Scientist: The target is a DUF2294 family protein from Thermoleophilia, possibly one domain of it: MQGADVPLEGPDLTEAISAAMIALYARVYDHDRTSAITYINEDVVVCILKDILTSEETRLVAEGLHGAVIDKRVAFQTETEDEFTAAIERLTQRRVVAFMSANQTSPGIASELFFLEPRDPAEPAVSALVDV

The starting antibody Fv, numbered sequentially along each chain, is: VH: EVKLHQSGAELVNPGASVKISCKAPGYTFNKLFTEWVKQRPGHGLEWIGEILPDKGTTNYNEKFKDKATFTADTSSNTAYMQLSSLTSDDSAVYYCAKEAFVYWGQGTTVTVSS VL: DIELTQSPSSMYASLGERVTITCKASQDVYKVLNWFQQKPGKSPKTLIYHASNLFDGVPSRFSGSGSGQDYSLIISSLEFEDMGIYYCLQYLVLPLTFGGGTKLELK

Computed backbone of the complex, before any changes:
């Protein structure tokens, strides 16, 4: 009897990852306009978040304090790394072997980059078992 | 059919601790989260938290962070949940689950005596 | 926390009847939602994963649908073995949460 795996794949997976990343941002930043789009290519997941700055951060950027805003965002991403990687691992059912973040303040954009452990070719992919 | 095997029922005194085990097939144990779920009679299902055995990553439901502790033994493909400072509210059936809740253990009944 | 509200909490239905059970999420869960069946004294069993995908070995009379906040489990023609409690689960964001359950009994 073949074991049943239930990973998401395709557009449903990228939508779920985007939603999970938005939720993680919203837990720390009280700012509900952030949007996200996710791309997956083989073992690489990239989530791009847009409109990430709070009203206070927008004011700091206008005052020329871009570095302080970036430092705060890096601290958030570093302190929250385990939650970011766990969300990806739960949704993909694959291990995250590396996590990187980048931030831009003009415009307010961030990227969350995840490298996944390659699939074992001997194991069947769940999407191949359940896709129509 | 059940692919995850949990330890047997426990009858314990208030204030004690109990450790529930969940043994899984080797291929899925180390790379996938083991989820823990509580079911009290008439109260449905409640997520306690999860552990990723090979990394040791844990995530706890805030309600249970002072109640439950997760560990794992990768050499025996066994995850553990320890429940501490037991009260009557902890009397329940406890399940482990894996692969996005596709596989469930048979359940472990914990009864906290008065 | 994402709250999942199932309706009805319990129901009676006749053999051969079409049964619909709903699960409403307090916010969009992006189809990251599973359905389970639990019979007395047994562990839950997966019926539907990812809102609409029938799990391997589950009878074709079961189906799932929905998006956003609104999801449904449908049994096209009720069989005697379908009695039990049905739960939905979202696994998009922590804490993971279950619906309150729907008890299905034979009329």
């Amino acid at each position: 009897m073949q074991g049943a795996d239930v990973p998401l794949e395709g557009p449903d997976l990228t939508e779920a990852i985007s939603a999970a990343m938005i939720a993680l941002y919203a837990r720390v930043y009280d700012h509900d306009r952030t949007s996200a789009i996710t791309y997956i290519n083989e073992d690489v997941v990239v989530c791009i978040l847009k409109d990430i700055l709070t009203s206070e951060e927008t004011r700091l950027v206008a005052e020329g304090l871009h570095g302080a805003v970036i430092d705060k965002r890096v601290a958030f991403q570093t302190e929250t790394e385990d939650e970011f990687t766990a969300a990806i691992e739960r949704l993909t059912q694959r291990r995250v072997v590396a996590f990187m973040s980048a931030n831009q303040t003009s415009p307010g954009i961030a990227s969350e980059l995840f490298f996944l452990e390659p699939r074992d070719p001997a194991e069947p992919a769940v999407s191949a078992l359940v896709d129509v | 059919e059940v692919k995850l095997h949990q330890s047997g029922a426990e009858l314990v005194n208030p204030g004690a601790s109990v450790k529930i085990s969940c043994k899984a097939p080797g291929y899925t144990f180390n790379k996938l989260f083991t989820e823990w779920v509580k079911q009290r009679p008439g109260h449905g299902l409640e997520w306690i938290g999860e552990i990723l055995p090979d990394k040791g990553t844990t995530n706890y439901n805030e309600k249970f962070k002072d109640k439950a502790t997760f560990t794992a033994d990768t050499s025996s493909n066994t995850a553990y949940m320890q429940l501490s400072s037991l009260t009557s509210d902890d009397s329940a059936v406890y399940y482990c689950a894996k692969e996005a809740f596709v596989y469930w253990g048979q359940g472990t009944t914990v009864t906290v005596s008065s | 926390d994402i709250e999942l509200t199932q309706s009805p909490s319990s129901m009676y239905a006749s053999l051969g009847e079409r049964v619909t059970i709903t699960c409403k999420a307090s916010q969009d869960v992006y189809k990251v939602l599973n359905w389970f069946q639990q019979k007395p004294g047994k562990s839950p069993k997966t019926l539907i994963y990812h809102a609409s995908n029938l799990f391997d070995g589950v009878p074709s009379r079961f189906s799932g649908s929905g998006s956003g906040q609104d999801y449904s489990l449908i049994i096209s023609s009720l069989e005697f073995e379908d009695m039990g409690i049905y739960y939905c689960l979202q696994y998009l964001v922590l804490p993971l949460t279950f619906g309150g359950g729907t008890k299905l009994e034979l009329k």

Colleague: Every structure and binding verdict here is computed from a predicted interface, not measured.

Scientist: VL Tyr30, in CDR-L1, rests against target Ala19. Does tyrosine 30 to leucine weaken or strengthen the grip?

Colleague: It greatly weakens the predicted grip, so the starting design remains our template. The variant has no reliable pose. Perhaps leucine cannot cover this helical surface as the broad ring does.

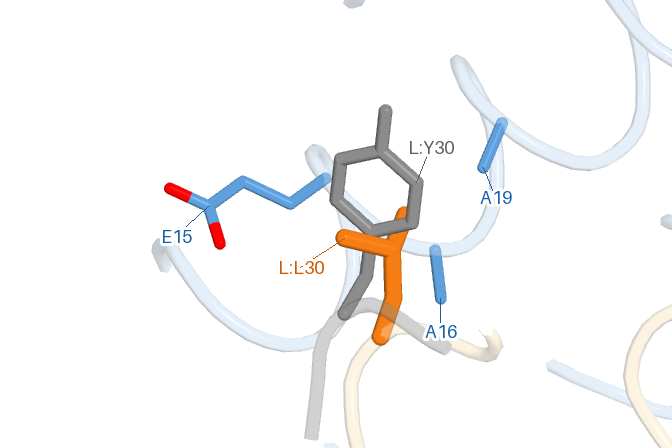
VL tyrosine 30 to leucine near target Glu15, Ala16 and Ala19, with the old side chain gray, the new orange and target residues blue. Throughout, dashed lines are the polar contacts of just the one model drawn; the text goes by what most predictions agree on, which may be fewer bonds.

Scientist: VH Ala100, in CDR-H3, grazes target Gln93. Does alanine 100 to asparagine make a better binder?

Colleague: Yes, by prediction, and it becomes the template. The pose shifts, and Asn100 hydrogen-bonds to the backbone of target Arg90. Its amide probably supplies an anchor that a methyl group cannot.

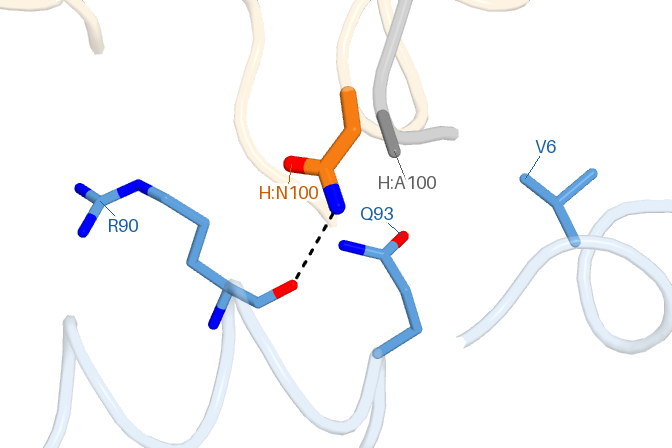
VH alanine 100 to asparagine, with target Val6, Arg90 and Gln93.

Scientist: VH Tyr27 brushes target Met1, and VL Tyr30 now lies against target Glu15 and Ala19. After VH tyrosine 27 to tryptophan plus VL tyrosine 30 to leucine, how well does it bind?

Colleague: Probably far less well, so the template stands. No dependable pose emerges. The leucine does similar damage alone and is the likely cause, leaving tryptophan's effect unknown.

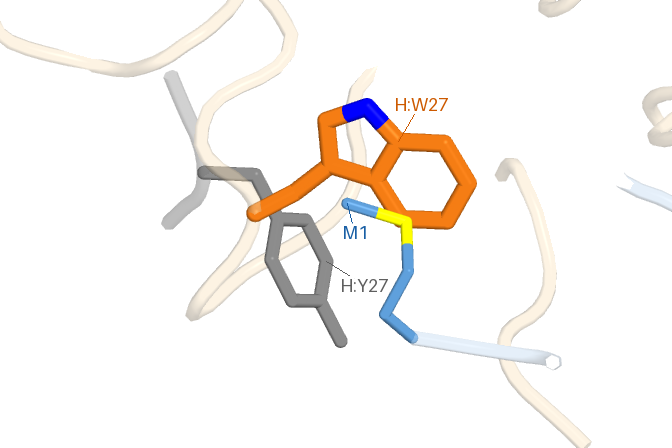
VH tyrosine 27 to tryptophan, with target Met1.

Scientist: VH Leu32 contacts target Gln93. In CDR-L3, VL Leu92 covers target Ala16, Ala19 and Ala20, and VL Leu94 meets target Arg90. Would VH leucine 32 to isoleucine, VL leucine 92 to phenylalanine and VL leucine 94 to glycine improve it?

Colleague: Probably not; it looks worse, and we keep the template. The pose moves, Ile32 and Gly94 make no lasting contact, and Phe92 loses Ala16. VL His50 also leaves target Asp12, though VL Leu96 gains Arg90. Thinner packing may explain it, but no single mutation can be blamed.

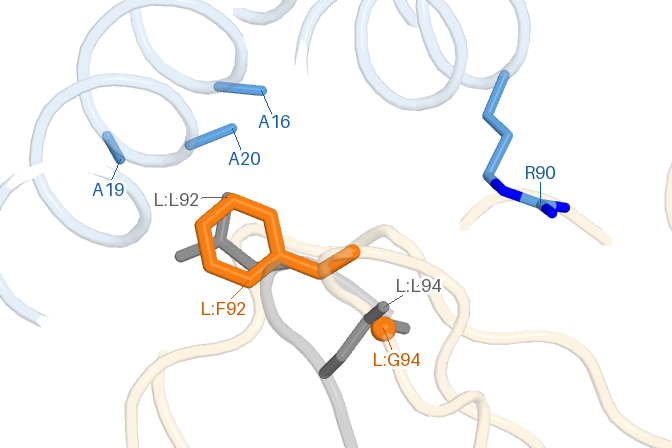
VL leucine 92 to phenylalanine and leucine 94 to glycine, with target Ala16, Ala19, Ala20 and Arg90.

Scientist: VH Asn100 bonds to the target's Arg90 backbone, and VL His50 sits against target Leu8 and Asp12. How do VH asparagine 100 to isoleucine and VL histidine 50 to leucine affect the favourability of binding?

Colleague: It goes down in the prediction, so neither stays. In a shifted pose, Ile100 leans on target Gln93 and Leu50 retains only Leu8. Neither side chain can hydrogen-bond, so losing polar contacts is a plausible shared cause.

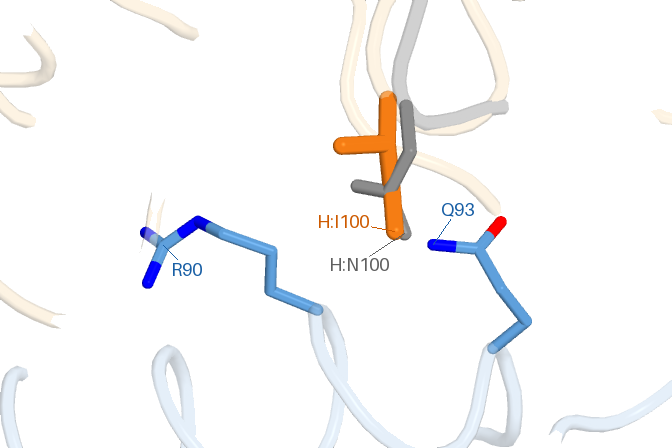
VH asparagine 100 to isoleucine, with target Arg90 and Gln93.

Scientist: VH Phe33, in CDR-H1, packs against target Ala86. What would you expect from phenylalanine 33 to glutamine?

Colleague: Stronger binding, probably, and this is the new template. Gln33 only skims target Ala86 and Glu89, but the pose adjusts, bringing VH Thr57 onto target Asp82 and VL Leu96 onto target Arg90. A flexible polar side chain may let its neighbours settle against this charged helix.

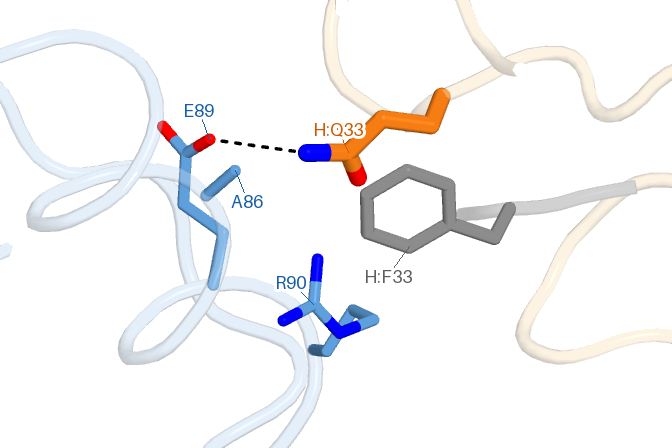
VH phenylalanine 33 to glutamine, with target Ala86, Glu89 and Arg90.

Scientist: VH Thr57 meets target Asp82, VL Phe55 grazes target Gly3, and VL Leu92 covers target Ala16 and Ala19. Do VH threonine 57 to isoleucine, VL phenylalanine 55 to tyrosine and VL leucine 92 to tyrosine loosen or tighten the grip?

Colleague: They are predicted to loosen it, so the template is unchanged. Ile57 adds target Thr85, while Tyr55 has no stable contact. Tyr92 bonds to the backbone of target Ala19 and Ala20 but leaves Ala16. Several contacts appear elsewhere, so the contacts offer no clear explanation.

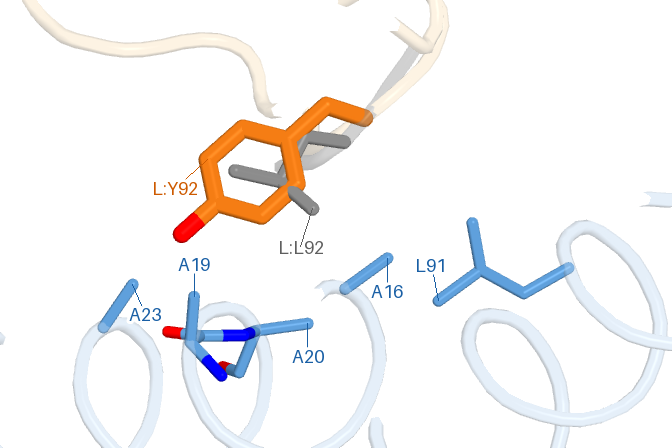
VL leucine 92 to tyrosine, with target Ala16, Ala19, Ala20, Ala23 and Leu91.

Scientist: VH Tyr27 lightly touches target Leu129, and VL Leu94 rests on target Arg90. Do VH tyrosine 27 to glutamate and VL leucine 94 to threonine make a better binder?

Colleague: Yes, as modelled, and both join the template. Glu27 has no consistent partner, and Thr94 just brushes target Glu83 and Arg90. VH Leu52 replaces VH Lys55 against target Arg95, and Lys55 loses its salt bridge to target Glu89. Threonine may suit the charged surroundings, but these contacts don't establish why the pair helps.

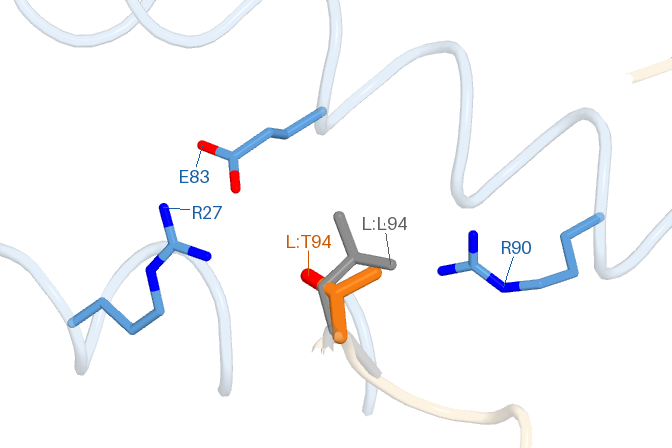
VL leucine 94 to threonine, with target Arg27, Glu83 and Arg90.

Scientist: VL Leu92 still covers target Ala16 and Ala19. After leucine 92 to tyrosine alone, how well does it bind?

Colleague: Probably much less well, so leucine stays. Tyr92 bonds to the Ala19 backbone and reaches target Ala20, but gives up Ala16. VL Val93 loses target Ala23, and VH Gln33 loses a hydrogen bond to target Glu89. The ring seems too bulky here, consistent with both earlier variants carrying an aromatic at this position.

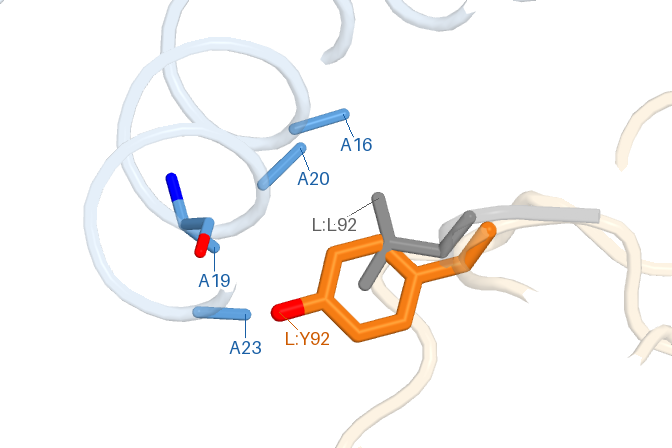
VL leucine 92 to tyrosine, with target Ala16, Ala19, Ala20 and Ala23.

Scientist: VH Asp54, in CDR-H2, forms a salt bridge with target Arg95. Would aspartate 54 to asparagine improve the binder?

Colleague: Probably not; it looks worse, and aspartate stays. Asn54 merely lies against Arg95, which also loses VH Leu52 and a hydrogen bond from the VH Asn30 backbone. The two side chains have similar shapes, so the negative charge is probably what matters.

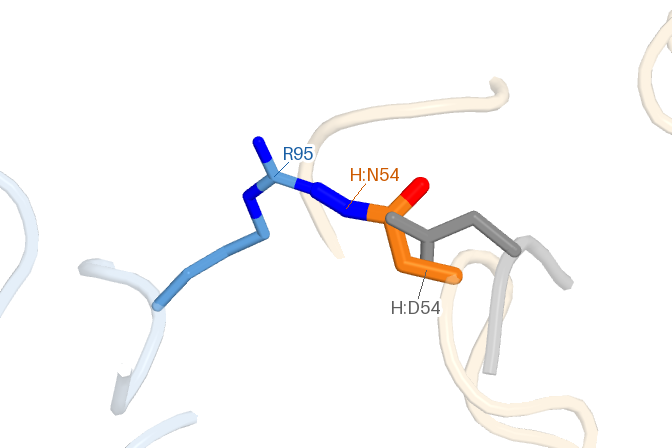
VH aspartate 54 to asparagine, with target Arg95.

Scientist: Besides that Asp54 bridge, VH Glu99 skims target Ala4, Asp5 and Gln93, and VL Phe55 rests on Ala4. How does binding respond to VH aspartate 54 to glycine, VH glutamate 99 to isoleucine and VL phenylalanine 55 to histidine?

Colleague: Its computed favourability falls, and none is kept. Ile99 meets target Val126 and His55 hydrogen-bonds to Asp5, but Gly54 hardly reaches target Arg95. Losing the salt bridge again is a likely contributor, although the other mutations may matter too.

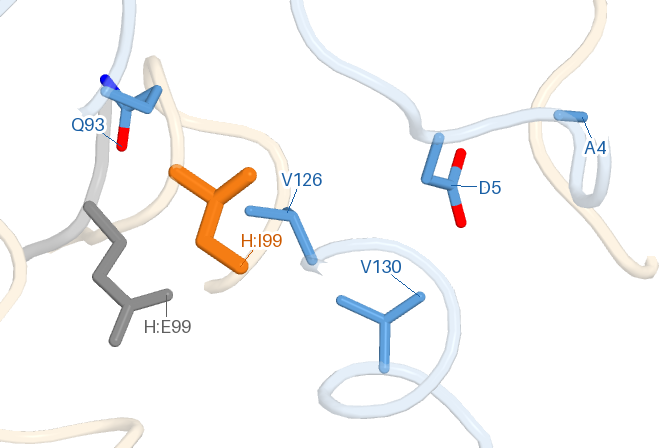
VH glutamate 99 to isoleucine, with target Ala4, Asp5, Gln93, Val126 and Val130.

Scientist: VL Asp56, in CDR-L2, grazes target Gly3. What would you expect from aspartate 56 to leucine?

Colleague: Expect roughly unchanged binding; the template stands. Leu56 finds no regular partner, suggesting that this position is too peripheral for its chemistry to count.

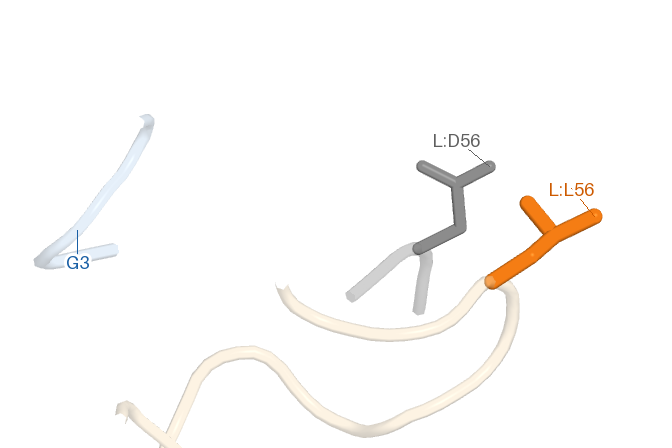
VL aspartate 56 to leucine, with target Gly3.

Scientist: VH Lys31 brushes target Arg95, VH Asn59 brushes target Glu83, and framework VL Tyr49 sits on target Val6. Do VH lysine 31 to serine, VH asparagine 59 to isoleucine and VL tyrosine 49 to leucine weaken or strengthen the grip?

Colleague: They strengthen the predicted grip, and all enter the template. The Ser31 backbone bonds to Arg95, Ile59 packs against Glu83, and Leu49 keeps Val6. VL Thr94 gains hydrogen bonds to target Arg27, while VH Gln33 switches its bond from target Glu89 to the target's Ala86 backbone. Removing a positive charge near Arg95 may help, but the credit cannot be divided.

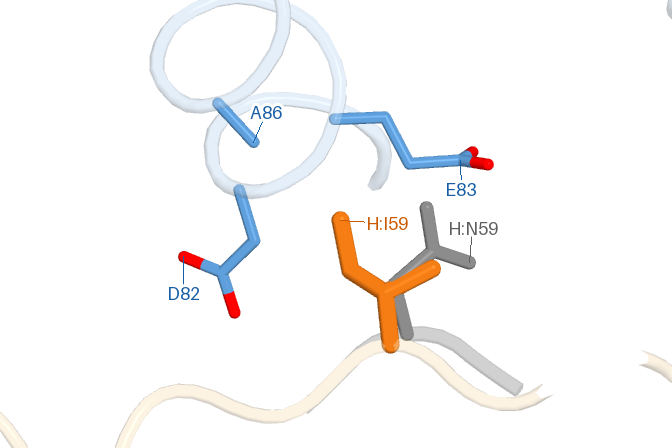
VH asparagine 59 to isoleucine, with target Asp82, Glu83 and Ala86.

Scientist: VH Glu27 has no lasting contact with the target. Does glutamate 27 to isoleucine make a better binder?

Colleague: No, it is predicted to be about the same, so glutamate stays. Ile27 also remains unengaged, and VH Leu32 loses target Glu89 without evident cost. This hints that VL Thr94 mattered more than Glu27 in their joint variant, though it is never tried alone.

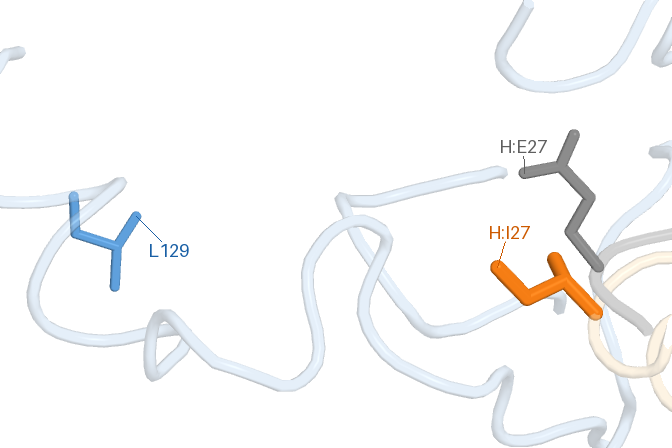
VH glutamate 27 to isoleucine, with target Leu129.

Scientist: VL Leu96, in CDR-L3, packs against target Arg90. After leucine 96 to asparagine, how well does it bind?

Colleague: Probably less well, so we retain leucine. Asn96 scarcely reaches Arg90, and VH Gln33 loses its bond to the target's Ala86 backbone. Arginine has a nonpolar stem, which leucine likely supports better than an amide does.

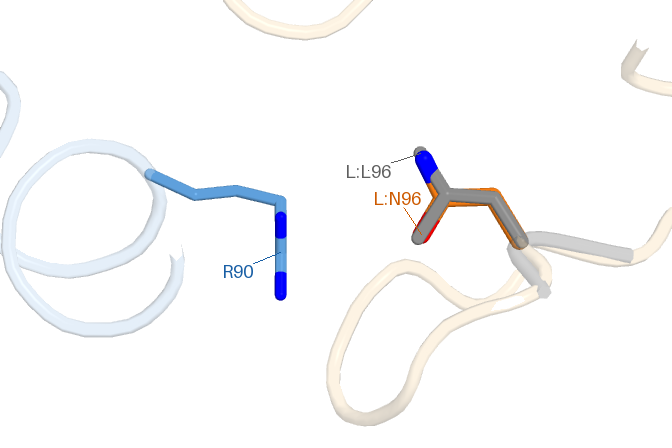
VL leucine 96 to asparagine, with target Arg90.

Scientist: VH Tyr103, in CDR-H3, skims target Gln2 and Ala4. Would tyrosine 103 to phenylalanine improve the binder?

Colleague: Probably not; it looks unchanged, and the template stands. Phe103 rests on target Gly3, so the hydroxyl seems dispensable beside the target's N-terminal loop.

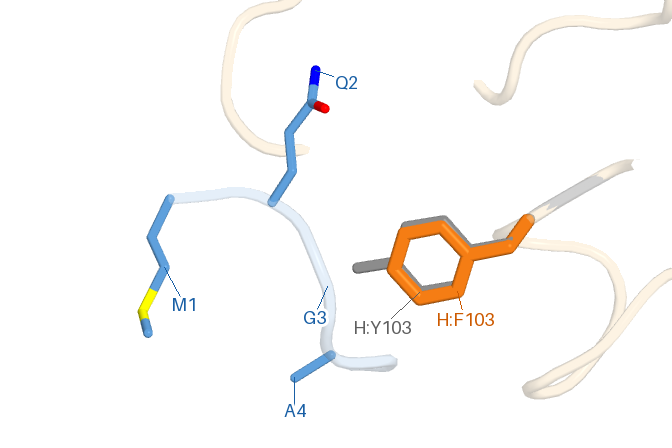
VH tyrosine 103 to phenylalanine, with target Met1, Gln2, Gly3 and Ala4.

Scientist: Which design comes out best overall?

Colleague: The current template, carrying VH Glu27, Ser31, Gln33, Ile59 and Asn100 with VL Leu49 and Thr94. It has a confidently modelled interface and is predicted to bind far better than the starting design.

Its sequence is: VH: EVKLHQSGAELVNPGASVKISCKAPGETFNSLQTEWVKQRPGHGLEWIGEILPDKGTTIYNEKFKDKATFTADTSSNTAYMQLSSLTSDDSAVYYCAKENFVYWGQGTTVTVSS VL: DIELTQSPSSMYASLGERVTITCKASQDVYKVLNWFQQKPGKSPKTLILHASNLFDGVPSRFSGSGSGQDYSLIISSLEFEDMGIYYCLQYLVTPLTFGGGTKLELK

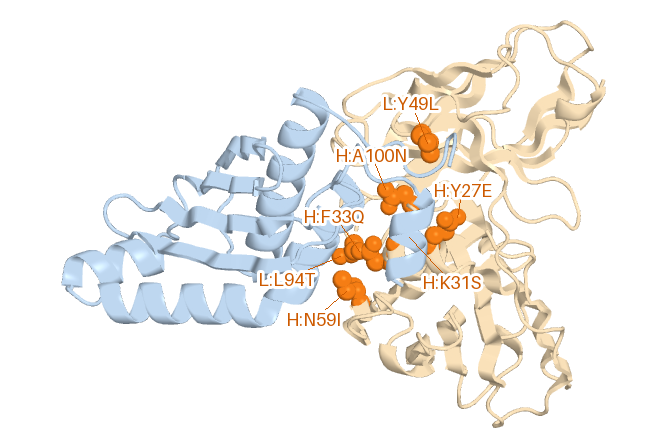
The whole final complex, with the target pale blue, the binder pale orange and side chains that differ from the start as orange spheres.

Scientist: What does this target want from a binder?

Colleague: Along the target helix bearing Ala16, Ala19 and Ala20, the predictions favor a tyrosine ring at VL 30 and a leucine at VL 92. Around target Arg90, they favor VH Asn100 bonding to the backbone and VL Leu96 packing alongside, with VH Glu50 supplying a salt bridge whose importance is untested. Near target Ala86 they prefer glutamine to phenylalanine at VH 33, and target Arg95 calls for the negative charge of VH Asp54.

VH Ser31 and Ile59 and VL Leu49 and Thr94 fit the best model, but their support comes only from combined mutations. VH 27, VH 103 and VL 56 look tolerant of the swaps tried singly.

The predictions argue against leucine at VL 30, bulky rings at VL 92, a neutral residue at VH 54 and asparagine at VL 96. They also suggest that a new hydrogen bond is a poor trade when it disrupts the packing around it.